User: The target is a HEPN domain-containing protein from Pseudonocardia.

Target sequence: MRAHEEKRDRERRETRERIEAGAKALRKLGSARQFADNYREAYMLFCVAAVFDTLAGHTERVPSVMVSDALRACQYLLEPLPGDRRREAGRPAGVRPLDQS

Starting minibinder: SEEKKKEYKKLFDQAMDEGEDLKKDIKKAKKGGSSKEARKKILKKMYRVARLLIKGLILMLEP

Predicted structure:
């Protein structure tokens, strides 16, 4: 059915693009770690970025667990950092409008 | 945490060690003509190295 094929093709493209965006985020993180003299972590982040670029071109050929693991990492890389969520979730009531206090 | 940092560093170290072994296997296969078994072994090692790297990354990034 054409609708199912178009949906699958779109989802595959979106998966590839998300992993590619993850690779870019990893390179930014690696550069930040290198600037902070964290050279081994920077190197590992660059290595994972290279893996992500390779996976992005082969998502239908590699074991599905690798794609799902990569996408889980992308969730951490591309969505608000846990610190941002922690700040938002741990925010005192007084950080909100103080009209009631 | 320091425990989590030790864990993902261990995964990265293991990935690097296995990646060097993989590099040697690839070089040997190119020199001697690769059999089907050699190519399958190399692919399996590539997936293992990649998975170790991704697991280490997830551990580094998760809260």
């Amino acid at each position: 059915m054409r609708a199912h094929e178009e949906k699958r093709d779109r989802e595959r493209r979106e998966t590839r693009e998300r992993i590619e965006a993850g690779a870019k985020a990893l390179r930014k993180l690696g550069s930040a770690r290198q600037f902070a003299d964290n050279y081994r972590e920077a190197y590992m982040l660059f290595c994972v970025a290279a893996v992500f670029d390779t996976l992005a071109g082969h998502t239908e050929r590699v074991p599905s667990v690798m794609v799902s693991d990569a996408l889980r990492a992308c969730q951490y890389l591309l969505e608000p950092l846990p610190g941002d969520r922690r700040r938002e979730a741990g925010r005192p009531a007084g950080v909100r409008p103080l009209d009631q206090s | 945490s320091e425990e989590k940092k030790k864990e993902y560093k261990k995964l990265f170290d293991q990935a690097m060690d296995e990646g060097e072994d993989l590099k040697k296997d690839i070089k040997k296969a190119k020199k001697g003509g690769s059999s089907k078994e050699a190519r399958k072994k190399i692919l399996k090692k590539m997936y293992r190295v990649a998975r170790l790297l991704i697991k280490g990354l997830i551990l580094m990034l998760e809260p």

All structures and outcomes here come from computation, and none reflects a measured affinity.

The first step is p.Met46Ala, in the binder's second helix, where Met46 has no lasting contact with the target. What happens?

Expert: The design ranks about level with the start, which remains the running best. Ala46 makes no lasting contact either, so the interface probably has little use for the longer side chain.

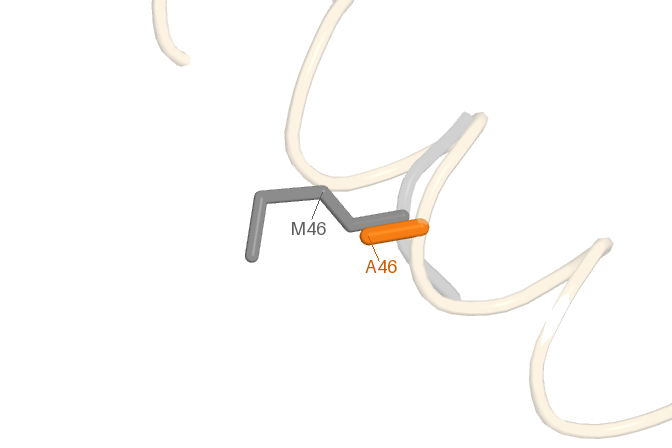
The site of p.Met46Ala, with the old side chain gray and the new one orange; target residues would be blue, but none is close enough to draw. Only one of the repeated predictions is pictured each time, with dashes for its possible hydrogen bonds; the discussion ignores those that don't recur across predictions.

User: In the same helix, Arg51 rests against the target's Val65 and forms a salt bridge with its Asp69. What about p.Arg51Glu?

Expert: Predicted affinity is essentially unchanged, and the mutation is not kept. Glu51 loses those contacts, while binder Ala50 picks up target Met66. Either the salt bridge contributes little or the new contact offsets its loss.

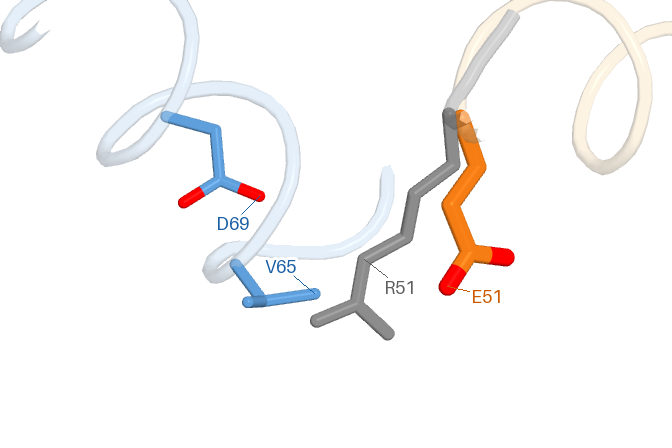
A close-up of p.Arg51Glu with target Val65 and Asp69.

User: Next come p.Lys9Asn and p.Lys55Gln together. Lys9, in the first helix, only grazes target Glu41, and Lys55, in the second, has no stable partner.

Expert: The pair is expected to enhance affinity, and this becomes the running best. Asn9 hydrogen-bonds to target Arg40, including through a backbone contact, and Gln55 hydrogen-bonds to target Asp69. Neutral amides can both donate and accept hydrogen bonds, which may suit these charged partners, but neither mutation can be credited alone.

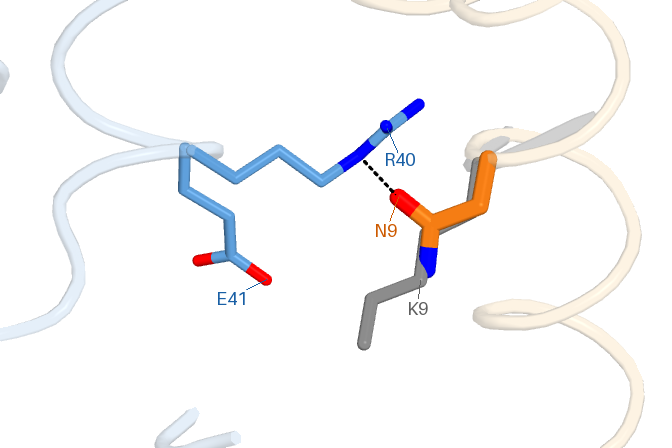
A close-up of p.Lys9Asn with target Arg40 and Glu41.

User: How about p.Met16Asp with p.Ile54Arg? Met16, in the first helix, lies against target Met44, and Ile54, in the second, against Phe52 and Asp69.

Expert: That design is much less likely to bind, by the model, and is dropped. It cannot be placed reliably on the target, so its contacts are unknown. Both mutations put charge against hydrophobic side chains, where shedding water is costly, and either could be responsible.

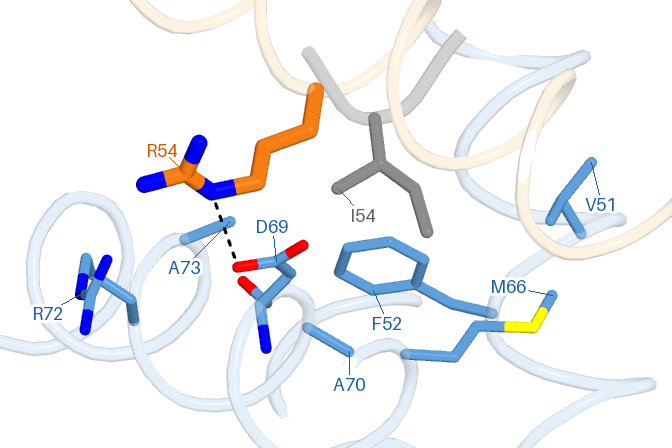
A close-up of p.Ile54Arg with target residues including Phe52, Met66 and Asp69.

User: Met60, late in the second helix, touches target Glu41 and Leu45. How does p.Met60Lys fare?

Expert: It ranks lower than the running best and is set aside. Lys60 forms a salt bridge with Glu41 but leaves Leu45. Binder Ala50 and Ile54 gain contact with target Val51, while the hydrogen bonds from binder Tyr8 to Glu41 and Asn9 to Arg40 disappear. The new charge pair seems a poor trade for hydrophobic contact and those bonds.

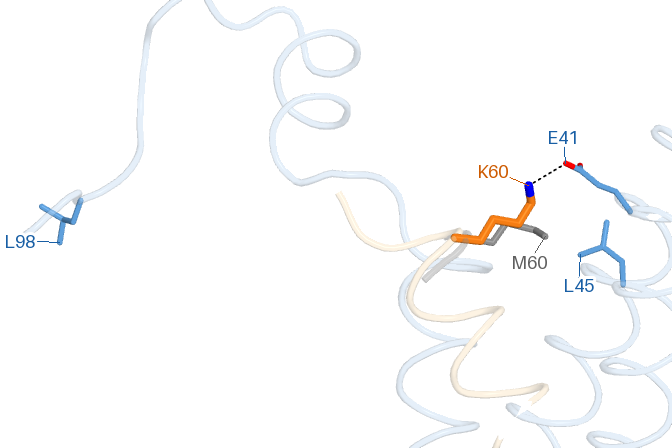
A close-up of p.Met60Lys with target Glu41, Leu45 and Leu98.

User: Now take p.Tyr8Phe with p.Ile58Leu. Tyr8, in the first helix, hydrogen-bonds to target Glu41, and Ile58, in the second, sits against Asp69, Arg72 and Ala73.

Expert: The pair comes out far behind in the prediction, so neither is kept. Phe8 touches Glu41 and Met44 but lacks the hydroxyl for the hydrogen bond, and Leu58 retains Arg72 and Ala73 but not Asp69. Binder Phe12 gains target Arg40 and Tyr43, and Ala50 gains Val51, but binder Met16 loses Met44 and Gln55 loses its bond to Asp69. The missing hydroxyl, the altered branching or both may shift the fit.

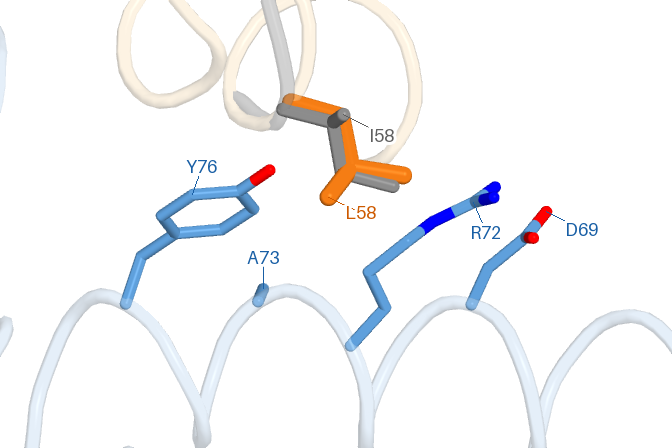
A close-up of p.Ile58Leu with target Asp69, Arg72, Ala73 and Tyr76.

User: What of p.Phe12Asn with p.Glu62Leu? Phe12, in the first helix, meets target Met44. Glu62, in the binder's C-terminal loop, forms a salt bridge with Arg72 and leans on Tyr76.

Expert: Together they are expected to reduce affinity sharply, and both are discarded. The model finds no trustworthy arrangement of the complex. Losing an aromatic ring beside Met44 or an acid beside Arg72 could each be costly, and this step cannot separate them.

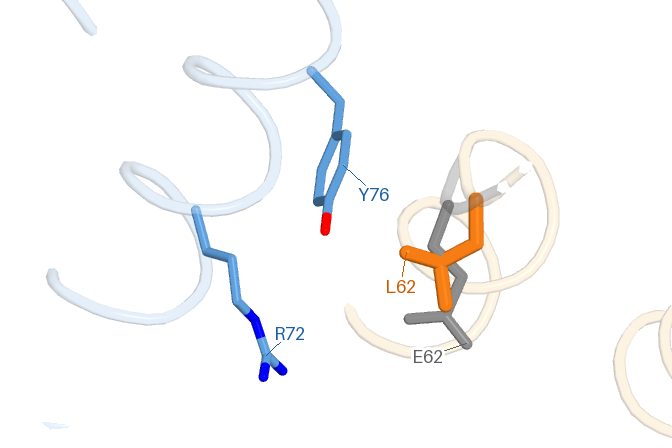
A close-up of p.Glu62Leu with target Arg72 and Tyr76.

User: In the running best, Arg51 touches target Val65 and Met66 and pairs with Asp69. What does p.Arg51Tyr do?

Expert: The ranking hardly moves, and arginine stays. Tyr51 finds no lasting partner, while binder Ala50 gains target Met66 and Leu57 gains Phe52. With both glutamate and tyrosine tolerated, position 51 appears less important than its contacts suggest.

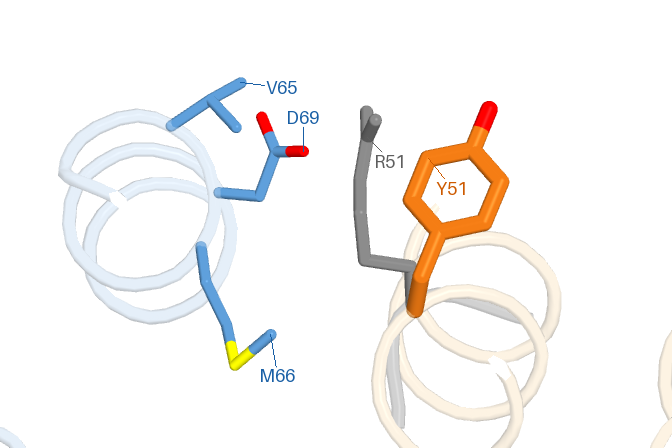
A close-up of p.Arg51Tyr with target Val65, Met66 and Asp69.

User: And p.Ile54Asn, where the isoleucine nestles against target Phe52 and Asp69?

Expert: By the model, binding becomes far less likely, so Ile54 is retained. Asn54 still touches Asp69 but no longer Phe52. Binder Gln55 also loses its bond to Asp69, and Pro63 its contact with target Tyr76. This site probably needs a hydrophobic side chain, which would also fit the earlier result with arginine.

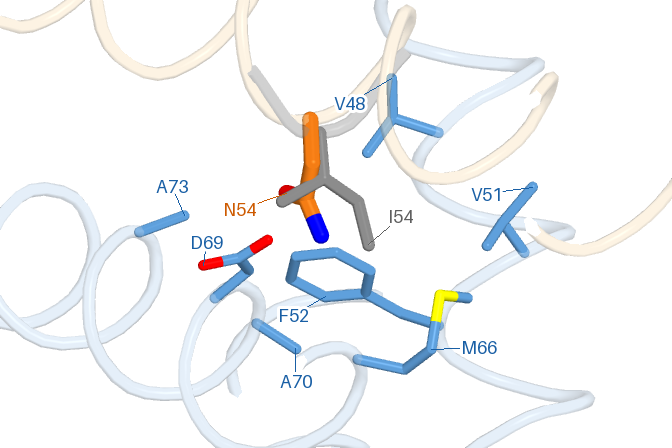
A close-up of p.Ile54Asn with target residues including Val48, Phe52 and Asp69.

User: Glu62 pairs with target Arg72 and rests on Tyr76. How does p.Glu62Trp compare?

Expert: It ranks far lower and is not carried forward. Trp62 keeps Tyr76 but cannot form the salt bridge, and binder Gln55 and Pro63 again lose Asp69 and Tyr76, respectively. An acid seems to suit this spot better than a hydrophobic group, consistent with the pair that included Leu62.

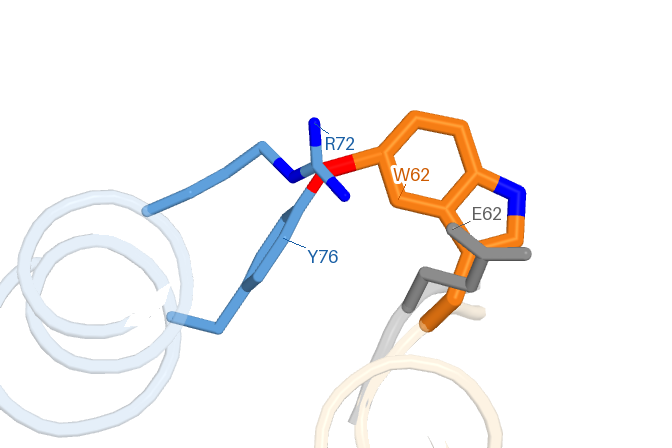
A close-up of p.Glu62Trp with target Arg72 and Tyr76.

User: What happens with p.Phe12Trp, where the phenylalanine lies against target Met44?

Expert: This design comes out ahead in the prediction and becomes the running best, carrying Trp12 alongside Asn9 and Gln55. Trp12 still meets Met44, while binder Asn9 loses its backbone hydrogen bond with target Arg40. The larger ring may cover the methionine more fully, though the contacts alone do not explain the gain.

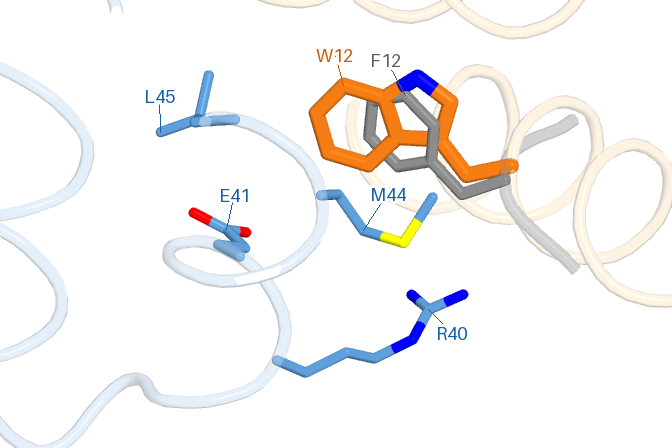
A close-up of p.Phe12Trp with target Arg40, Glu41, Met44 and Leu45.

User: Glu37, early in the second helix, has no regular contact with the target. What about p.Glu37Lys?

Expert: No real change in affinity is expected, and the running best stands. Lys37 also stays clear of the target, which is probably why reversing the charge matters so little.

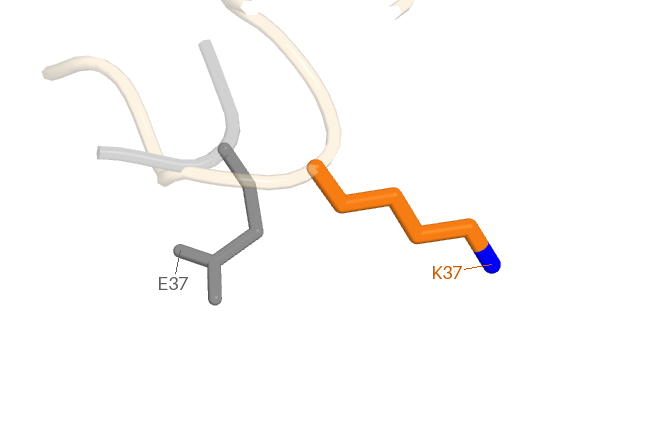
The site of p.Glu37Lys, with no target residue near enough to draw.

User: And p.Lys27Ala, at a first-helix lysine with no steady partner on the target?

Expert: The two designs come out about even, so Lys27 stays. Ala27 has no partner either, and alanine generally sits comfortably in a helix.

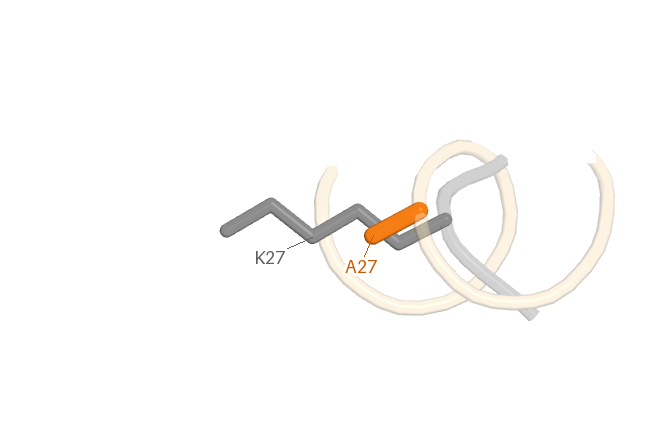
The site of p.Lys27Ala, with no target residue in range.

User: Lys40, in the binder's second helix, makes no persistent target contact. What does p.Lys40Glu do?

Expert: By the model, it is about as likely to bind, and it is not adopted. Glu40 also lies outside the interface, where either charge seems acceptable.

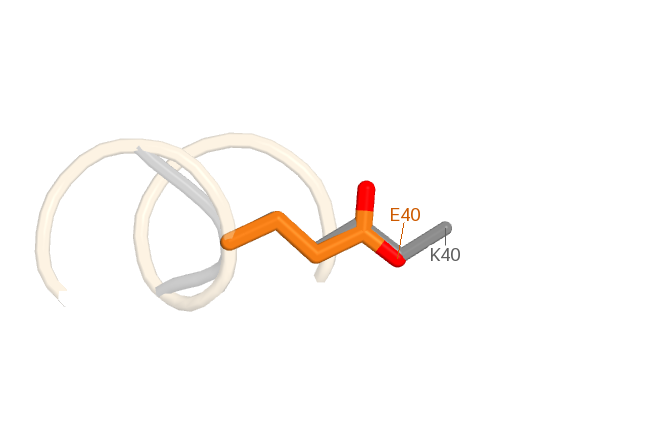
The site of p.Lys40Glu, with no target residue close enough to show.

User: Leu61, at the end of the second helix, tucks against target Tyr76 and Leu77. How does p.Leu61Trp fare?

Expert: It is expected to reduce affinity greatly, and leucine stays. No dependable binding arrangement emerges. Tryptophan is hydrophobic too, so its bulk or rigid shape is the likelier problem.

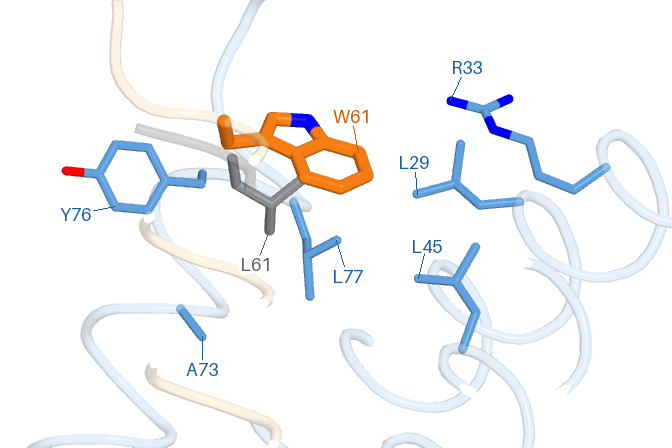
A close-up of p.Leu61Trp with target residues including Leu29, Tyr76 and Leu77.

User: What about p.Leu61Phe, replacing that same leucine beside Tyr76 and Leu77?

Expert: That design falls far behind in the prediction and is dropped. Phe61 keeps both contacts and adds target Leu29, so lost contacts do not explain it. Both aromatic results suggest a snug site that suits leucine's shape better than a flat ring.

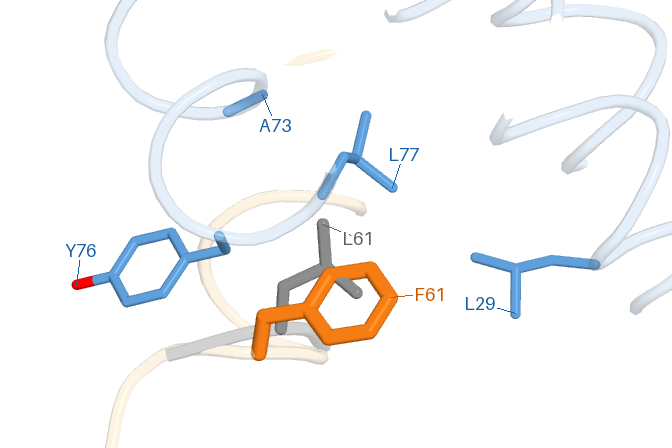
A close-up of p.Leu61Phe with target Leu29, Ala73, Tyr76 and Leu77.

User: Gly32, at the end of the first helix, has no lasting target contact. What happens with p.Gly32Asn?

Expert: It ranks about the same, and the running best is unchanged. Asn32 does not engage the target either, and asparagine can often adopt the backbone shapes that glycine takes at helix ends.

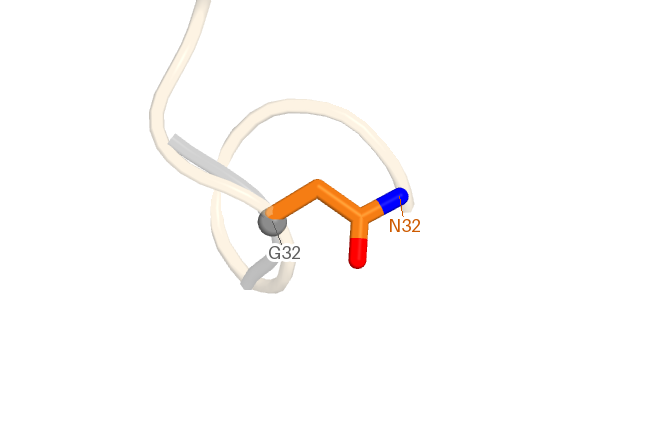
The site of p.Gly32Asn, with no target residue near enough to draw.

User: Which design is best overall, and what does this target want from a binder?

Expert: The best carries p.Lys9Asn, p.Phe12Trp and p.Lys55Gln. It ranks far higher than the start, and its interface is confidently predicted.

Final sequence: SEEKKKEYNKLWDQAMDEGEDLKKDIKKAKKGGSSKEARKKILKKMYRVARLLIQGLILMLEP

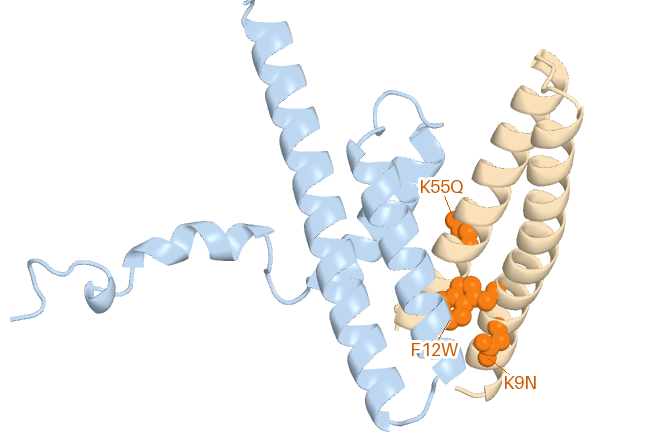
The whole final complex, with the target pale blue, the binder pale orange and side chains that differ from the start as orange spheres.

The predictions favor well-fitted hydrophobic side chains at the binder's core contacts: tryptophan at 12 against target Met44, isoleucine at 54 against Phe52, leucine at 61 against Tyr76 and Leu77, and methionine over lysine at 60. Binder Met16, Tyr8 and Ile58 are worth keeping, though each was changed only within a pair. Binder Asp13, Tyr47 and Leu57 also line the interface but are untested.

Among polar residues, the predictions favor Asn9 and Gln55 as a pair, although only Gln55 keeps a steady contact in the final model, with target Asp69. They also favor glutamate at binder position 62, beside target Tyr76, even though its salt bridge with Arg72 is absent from that model.

Binder positions 27, 32, 37, 40, 46 and 51 tolerate the changes tried. What the predictions disfavor is a polar side chain at 54, a positive charge at 60, an aromatic ring at 61 and a bulky hydrophobic group at 62.